# Tuning a Nanobody for Ribosomal Protein bS6, One Candidate at a Time

The target is the small ribosomal subunit protein bS6 from Chloroflexota, and the binder is a nanobody. Every structure and outcome below is a computer prediction; nothing here has been measured in an assay. Residues are numbered sequentially along each chain, not by an antibody scheme.

Target sequence: MDQIRKYELVMAITPMSNEDEINSVLEKIESYINKNGGELTERDNWGIKRLSYPIQKSNEGNYVRTLFSLQASAVKELEVMLNLTEEVLLHMVSKV

Starting nanobody, the first parent sequence: EVQLVESGGGLVQAGGSLRLSCVASGIIISRKAMAWYRQPPGNERDWVATIFKDRTKYADSVKGRFTVSRDNAKNTLYLQMNSLEPEDTATYYCWDYKNRIWGQGTLVTVSS

This is the structural model for those sequences.
Amino acid sequence: MDQIRKYELVMAITPMSNEDEINSVLEKIESYINKNGGELTERDNWGIKRLSYPIQKSNEGNYVRTLFSLQASAVKELEVMLNLTEEVLLHMVSKV
Amino acid sequence: EVQLVESGGGLVQAGGSLRLSCVASGIIISRKAMAWYRQPPGNERDWVATIFKDRTKYADSVKGRFTVSRDNAKNTLYLQMNSLEPEDTATYYCWDYKNRIWGQGTLVTVSS
Repeated sequence: MDQIRKYELVMAITPMSNEDEINSVLEKIESYINKNGGELTERDNWGIKRLSYPIQKSNEGNYVRTLFSLQASAVKELEVMLNLTEEVLLHMVSKV
Repeated sequence: EVQLVESGGGLVQAGGSLRLSCVASGIIISRKAMAWYRQPPGNERDWVATIFKDRTKYADSVKGRFTVSRDNAKNTLYLQMNSLEPEDTATYYCWDYKNRIWGQGTLVTVSS
């Protein structure tokens, strides 16, 4: 049940966030992963991207991709935390 | 149940003003990223304005004429529209970025 697995998190942070807010979100995620027996292995800041796949211009966001390991039982609480974080407009967690 | 309900649309002459309201229920909209969009007849939905916390951003076509705001006590998003032009004719929608929810829209018609 508490097996460590590899995950990918892709999230869009509102382009209206300042750098301190963005860094605070990233630090919160890393701290959660570390405290729950996981490890962040890679983080790719994709930067401000226009979501050309969505047709609406205001869906632009600062996209961050994070690769990490974490106990499967802890992933649900990570997603709850992201839902409560106002800077995060959307997130997707996938097994790798 | 999360709902967004727009109101305040109507017929107005060019140069006039309207204030649109978007009442939210099932969520608290304070500090959330919220937006106004509009859909002119026969066209795609276009972004108008966004508010996040106390920060606002506007489409160039409405900058200086439109103001987005919110009343946290009433859980309501507003769009104040001044100096209206016929090109502003559209159905106006509010949008909740996180819940990905549209309202039903309110029609604004600006006559010359």

## 1. K53I/K98N

The model suggests that K53I/K98N leaves affinity for the target lower than before. In the parent sequence, the binder's Lys53, in CDR2, forms salt bridges with the target's Glu21 and Glu87. Lys98, in CDR3, hydrogen-bonds through its side chain to the target's backbone at Leu82, Asn83, Thr85 and Val88. The candidate has no reliable modelled pose, so its new contacts can't be read. A likely reason is the loss of two positive charges facing an acidic surface. The parent sequence stays.

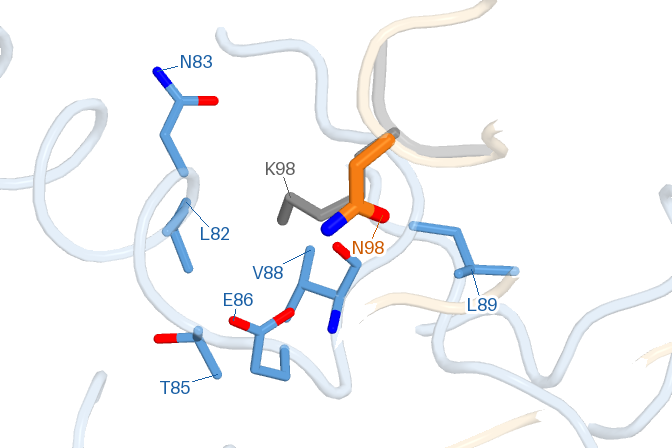
The K98N mutation near target residues Asn83, Glu86 and Leu89, with the old side chain in gray, the new one in orange and the target's residues in blue. These views use one predicted model apiece and draw its polar contacts as dashes; the text goes by what most predictions agree on, which may be fewer bonds.

## 2. T50H/F52S

Verdict on the T50H/F52S candidate: a weaker binder, by prediction. Both positions are in CDR2. In the parent sequence, Thr50 packs against the target's Met16, while Phe52 covers Thr14, Met16, Glu86 and Glu87. Serine is much smaller and more polar than phenylalanine, so it probably can't replace that broad contact. The histidine's part can't be separated out, and the model settles on no dependable pose. The parent sequence is kept.

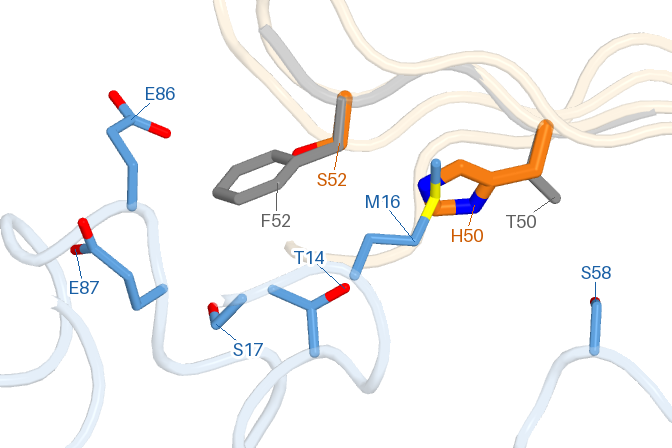
The T50H and F52S mutations beside target residues Thr14, Met16, Glu86 and Glu87.

## 3. R31T/R55Q

Should the binder carry R31T/R55Q, its affinity for the target is expected to fall. Arg31, in CDR1, only grazes the target's Glu86. Arg55, in CDR2, does more: its side chain hydrogen-bonds to the backbone of the target's Met16 and forms a salt bridge with Glu21. Glutamine is polar but uncharged, so it can't make that salt bridge, which may be what hurts. The pose is too uncertain to show what replaces it, and the parent sequence is unchanged.

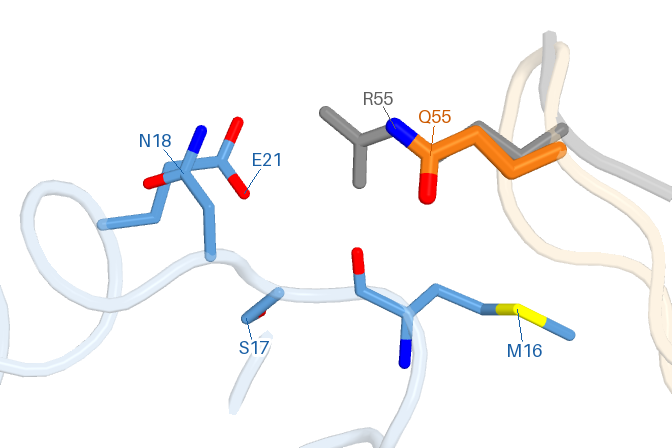
The R55Q mutation beside target residues Met16, Asn18 and Glu21.

## 4. F52L/R55L

For binding to the target, F52L/R55L is predicted to be harmful. Phe52 spans the target's Thr14, Met16, Glu86 and Glu87, and Arg55 holds the Met16 backbone and Glu21. Leucine is hydrophobic at both positions, but it lacks phenylalanine's aromatic ring and arginine's charge. Losing the charge opposite Glu21 is a plausible cause, though the pair was tested together and no trustworthy pose emerges. The next candidate starts from the same parent sequence.

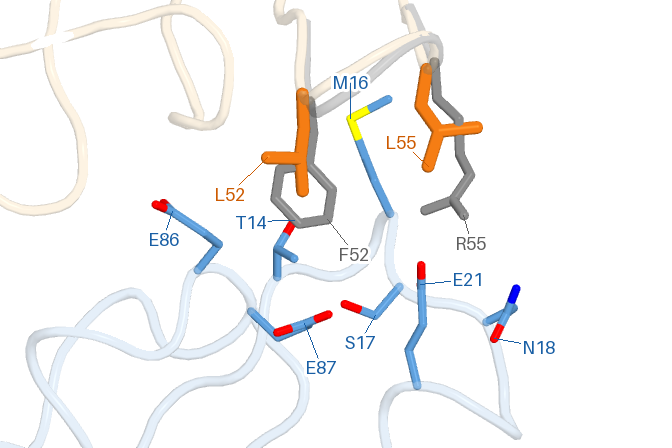
The F52L and R55L mutations beside target residues Thr14, Met16, Glu21 and Glu87.

## 5. K53P/K98E

The model suggests that K53P/K98E leaves affinity for the target lower than before. Lys53 pairs with the target's Glu21 and Glu87, and proline has no charge with which to do so. Lys98 reaches the backbone around the target's residues 82 to 88 and packs on Asn83 and Leu89. Glutamate reverses the charge there, close to the target's own Glu86, so repulsion may contribute. The predicted pose is not firm enough to confirm it. The parent sequence remains in place.

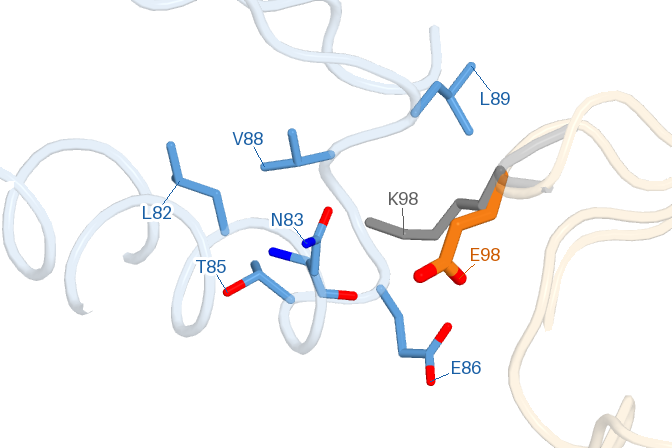
The K98E mutation near target residues Asn83, Glu86 and Leu89.

## 6. A33P/Y97H

Verdict on the A33P/Y97H candidate: an equivalent binder, by prediction. Ala33, in CDR1, makes only slight contact with the target's Leu89, whereas Pro33 packs on both Thr14 and Leu89. At position 97, in CDR3, histidine still packs on Leu89 as tyrosine did. Meanwhile the binder's Phe52 loses its packing on Glu86. The gain and the loss may offset each other. With no clear advantage, the mutations are not carried forward.

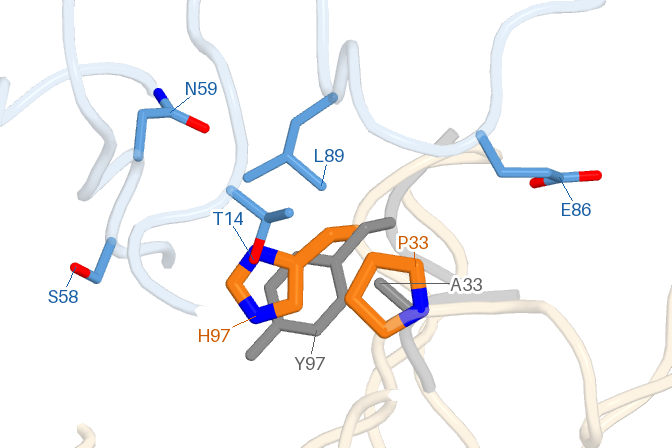
The A33P and Y97H mutations beside target residues Thr14, Glu86 and Leu89.

## 7. A33N/Y97M

Should the binder carry A33N/Y97M, its affinity for the target is expected to hold steady. Asn33 lies lightly against the target's Glu86 instead of Leu89. Met97 packs on the target's Leu84, where Tyr97 had packed on Leu89. The binder also sits differently on the target, so this is not a simple swap of side chains. Methionine, like tyrosine, can offer a hydrophobic surface, but the contacts don't fully explain the unchanged result. The parent sequence stays.

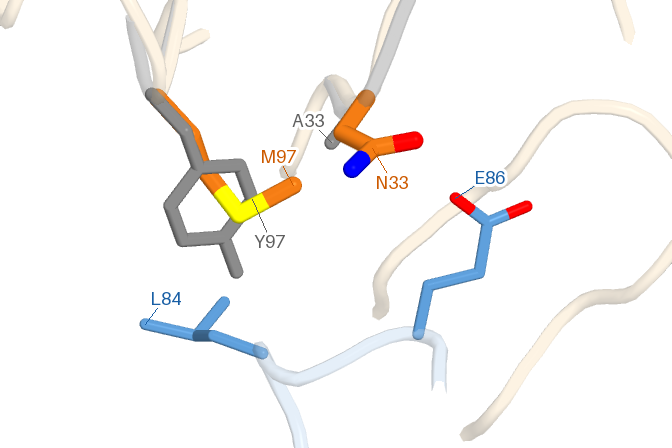
The A33N and Y97M mutations beside target residues Leu84 and Glu86.

## 8. K32R/R55V

For binding to the target, K32R/R55V is predicted to be harmful. Lys32, in CDR1, forms a salt bridge with the target's Glu86, and arginine keeps the positive charge that this requires. Valine at position 55 is a sharper change: it is short and uncharged, so it can't reproduce Arg55's salt bridge with Glu21. That makes R55V the likelier culprit, but the pair is not separated and the modelled pose is unreliable. The parent sequence is retained.

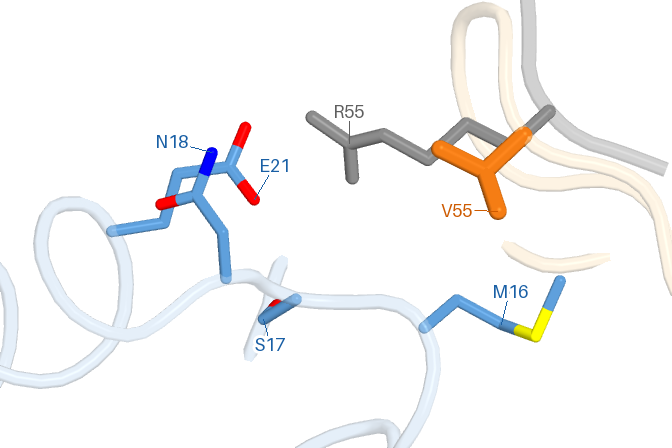
The R55V mutation beside target residues Met16, Asn18 and Glu21.

## 9. Y97S/R100Y

The model suggests that Y97S/R100Y leaves affinity for the target about where it was. Tyr97 packs on the target's Leu89; the much smaller Ser97 only skims Lys57, Asn59 and Leu89. Nearby in CDR3, Arg100 has little contact with Leu90, but Tyr100 packs on the target's Gln56 and Lys57. The new aromatic contact may make up for the one given away. Neither mutation enters the parent sequence.

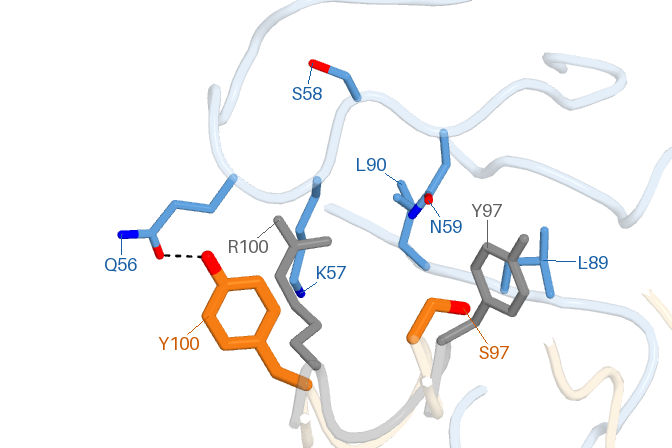
The Y97S and R100Y mutations beside target residues Gln56, Lys57 and Leu89.

## 10. K32V/F52L/K57G

Verdict on the K32V/F52L/K57G candidate: an impaired binder, by prediction. Lys32 pairs with the target's Glu86, Phe52 covers Thr14, Met16, Glu86 and Glu87, and Lys57, in CDR2, packs on Met16. Valine removes a charge, leucine removes an aromatic ring, and glycine has no side chain to pack with. Any of these could matter, and the unclear pose gives no way to rank them. The parent sequence is still the starting one.

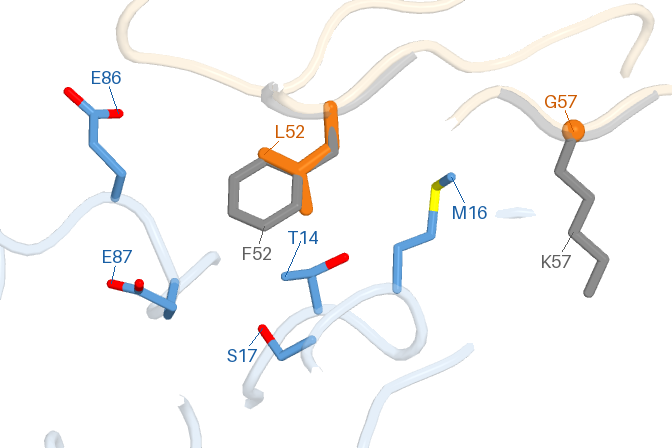
The F52L and K57G mutations beside target residues Thr14, Met16, Glu86 and Glu87.

## 11. K57R/Y97V

Should the binder carry K57R/Y97V, its affinity for the target is expected to rise. Arg57 keeps the packing on the target's Met16 and adds a side-chain hydrogen bond to the backbone of Pro15. Val97 still packs on Leu89, with a smaller hydrophobic side chain than tyrosine. Lys53 now packs on Glu21 as well, although Phe52 gives up its contact with Glu86. The added hydrogen bond may help, but the two mutations share the credit. Both join the parent sequence.

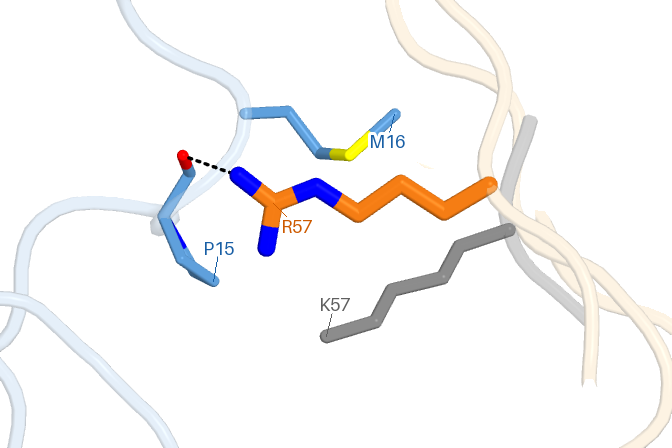
The K57R mutation beside target residues Pro15 and Met16.

## 12. A33V/K53R

For binding to the target, A33V/K53R is predicted to be beneficial. Ala33 has no steady contact in the new parent sequence; Val33 packs on the target's Thr14, and its backbone hydrogen-bonds to Glu86. Arg53 keeps lysine's packing on Glu21 and its salt bridges with Glu21 and Glu87. Lys32 and Phe52 also pack on Glu86, though the binder's Asp96 now brings a like charge close to it. Valine's extra hydrophobic bulk is a reasonable explanation, but not an isolated one. Both mutations are carried forward.

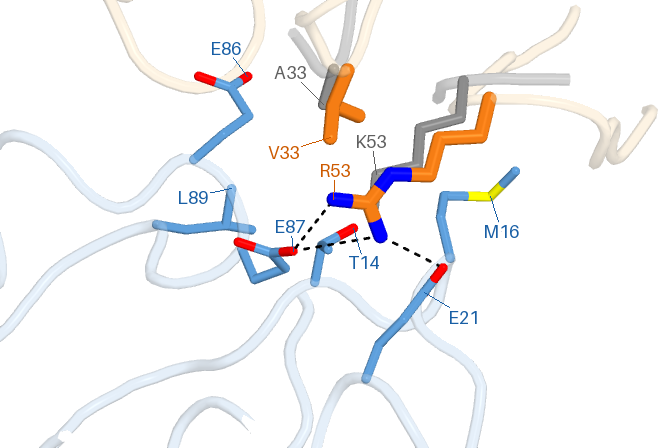
The A33V and K53R mutations beside target residues Thr14, Glu21, Glu86 and Glu87.

## 13. R55L/T56I

The model suggests that R55L/T56I leaves affinity for the target lower than before. Here the pose is readable. Leu55 packs on the target's Met16, but the side-chain hydrogen bond to Met16's backbone and the salt bridge with Glu21 are gone. Position 56, also in CDR2, has only a glancing contact with Met16 before and after. The contacts therefore point to the loss of arginine's charge and polarity, without proving it. The parent sequence from the previous trial stands.

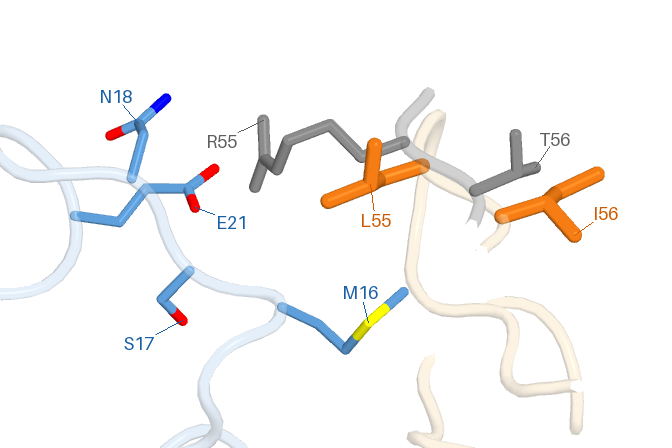
The R55L and T56I mutations beside target residues Met16, Asn18 and Glu21.

## 14. R53K/T56I/N99R

Verdict on the R53K/T56I/N99R candidate: an improved binder, by prediction. Returning position 53 to lysine preserves the packing on the target's Glu21 and the salt bridges with Glu21 and Glu87. Ile56 still only brushes Met16. The clearest change is in CDR3, where Asn99 had no steady contact and Arg99 forms a salt bridge with Glu86. Lys32 loses its own salt bridge to that residue. The new charge pairing is a plausible source of the gain, though the mutations came together. All three enter the parent sequence.

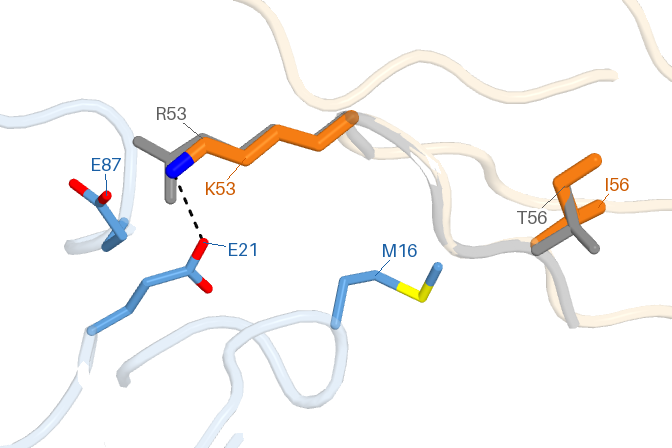
The R53K and T56I mutations beside target residues Met16, Glu21 and Glu87.

## 15. T50V/R99E

Should the binder carry T50V/R99E, its affinity for the target is expected to fall sharply. Val50 packs on the target's Met16 just as Thr50 did. Glu99, however, has no steady contact in place of Arg99's salt bridge with Glu86. Lys32 recovers its salt bridge with Glu86, but that evidently doesn't rescue the candidate. Putting a negative charge where a positive one met a glutamate is the likelier problem. The parent sequence is unchanged.

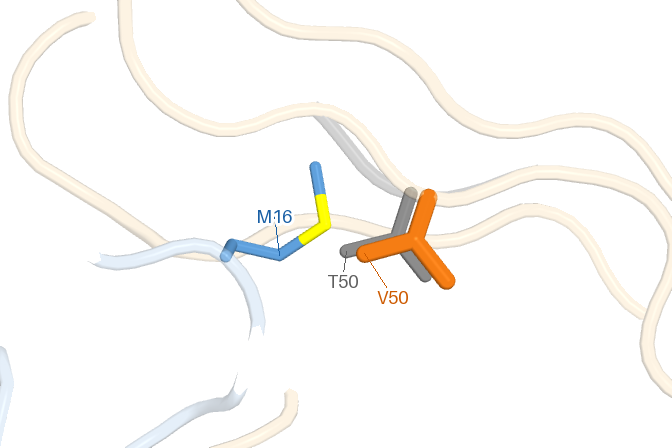
The T50V mutation beside target residue Met16.

## 16. R55I/R57F

For binding to the target, R55I/R57F is predicted to be very harmful. In this parent sequence, Arg55 hydrogen-bonds to the target's Met16 backbone, packs on Asn18 and forms a salt bridge with Glu21. Arg57 packs on Met16. Isoleucine and phenylalanine are both hydrophobic and uncharged, so the salt bridge has no substitute at position 55. That may explain much of the drop, but the pose is too doubtful to divide the blame. Neither mutation is kept.

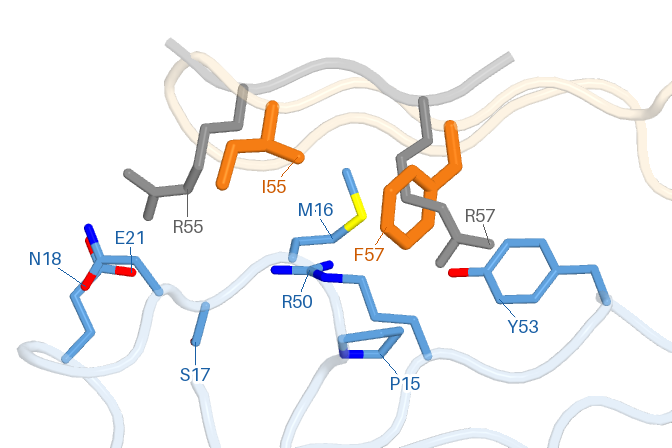
The R55I and R57F mutations beside target residues Pro15, Met16, Asn18 and Glu21.

## 17. K32T/R55W

The model suggests that K32T/R55W leaves affinity for the target much lower than before. Lys32 packs on the target's Glu86, and threonine is shorter and uncharged. Arg55 still serves Met16, Asn18 and Glu21, and tryptophan, though large and aromatic, can't form a salt bridge with a glutamate. Lost positive charge at both positions is a sensible suspect, but no convincing pose is available to test it. The parent sequence is untouched.

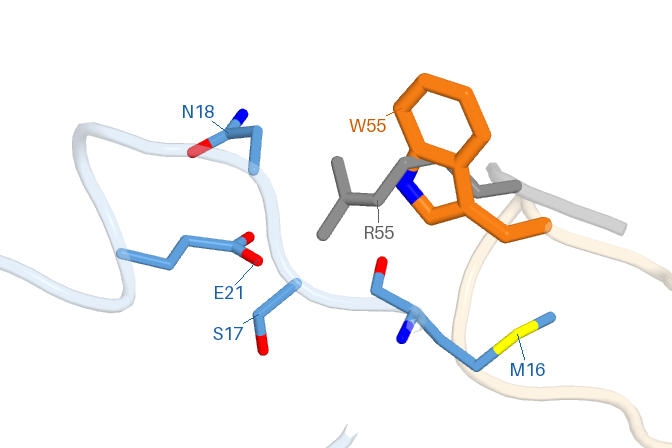
The R55W mutation beside target residues Met16, Asn18 and Glu21.

## 18. R55K/R57K

Verdict on the R55K/R57K candidate: an impaired binder, by prediction. Lys55 retains the hydrogen bond to the target's Met16 backbone and the salt bridge with Glu21, but packs on Met16 rather than Asn18. Lys57 still packs on Met16 and hydrogen-bonds to the backbone of Pro15. The visible loss is next door, where Lys53 gives up its packing and salt bridge with Glu21. Competition among lysines for that glutamate is possible, though unproven. The parent sequence holds.

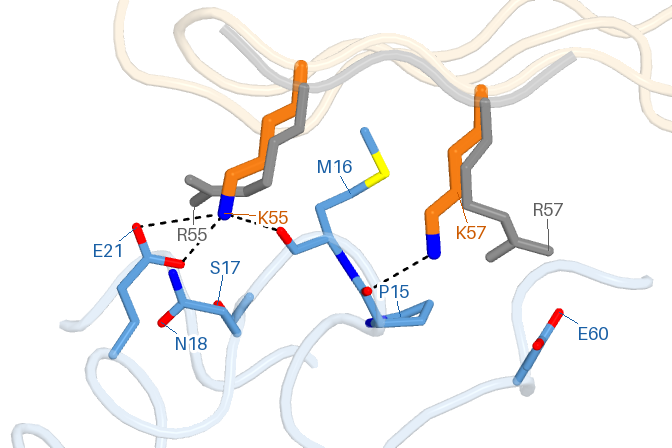
The R55K and R57K mutations beside target residues Pro15, Met16, Asn18 and Glu21.

The overall best is therefore the R53K/T56I/N99R candidate, built on the earlier gains. Relative to the start it carries A33V, T56I, K57R, Y97V and N99R, with position 53 back at its original lysine. It is predicted to bind far better than the starting nanobody.

Final sequence: EVQLVESGGGLVQAGGSLRLSCVASGIIISRKVMAWYRQPPGNERDWVATIFKDRIRYADSVKGRFTVSRDNAKNTLYLQMNSLEPEDTATYYCWDVKRRIWGQGTLVTVSS

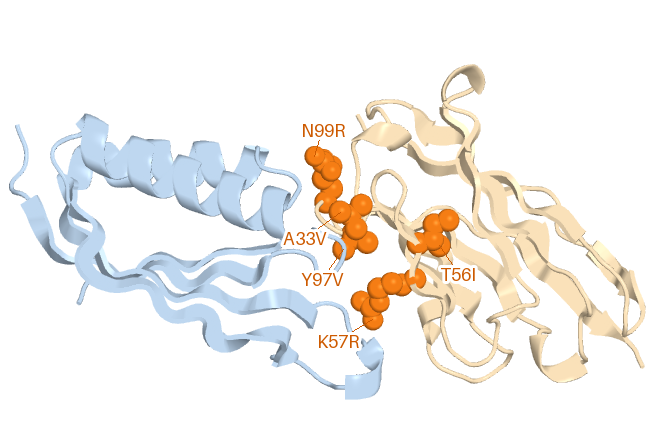
The whole final complex, with the target in pale blue, the binder in pale orange and the side chains that differ from the start shown as orange spheres.

## What this target wants from a binder

The predictions favor positive side chains facing the target's glutamates. Position 55 is the most consistent case: every replacement of arginine there is predicted to hurt, even lysine, though always alongside another mutation. At position 53, lysine and arginine both appear in improved designs, while isoleucine and proline appear only in weaker ones. Lysine at 98 looks worth keeping for its reach to the target's backbone, and arginine at 99 suits Glu86 where glutamate does not. Lysine at 32 also seems prudent to keep, although its replacements were never tested alone.

Around the target's Thr14 and Met16, the predictions favor phenylalanine at 52, with serine and leucine appearing only in weaker candidates. Valine at 33 and arginine at 57 belong to improved combinations. Position 97 is forgiving: several different side chains hold affinity steady, and valine appears in a gain. Positions 50 and 56 remain unsettled, since their mutations came with more disruptive or more helpful partners.

What to avoid, on this evidence, is trading the positive charges at 53, 55 or 98 for hydrophobic, neutral or negative side chains, or placing a negative charge at 99. New hydrophobic contact with Met16 does not appear to compensate for losing arginine's hold on Glu21.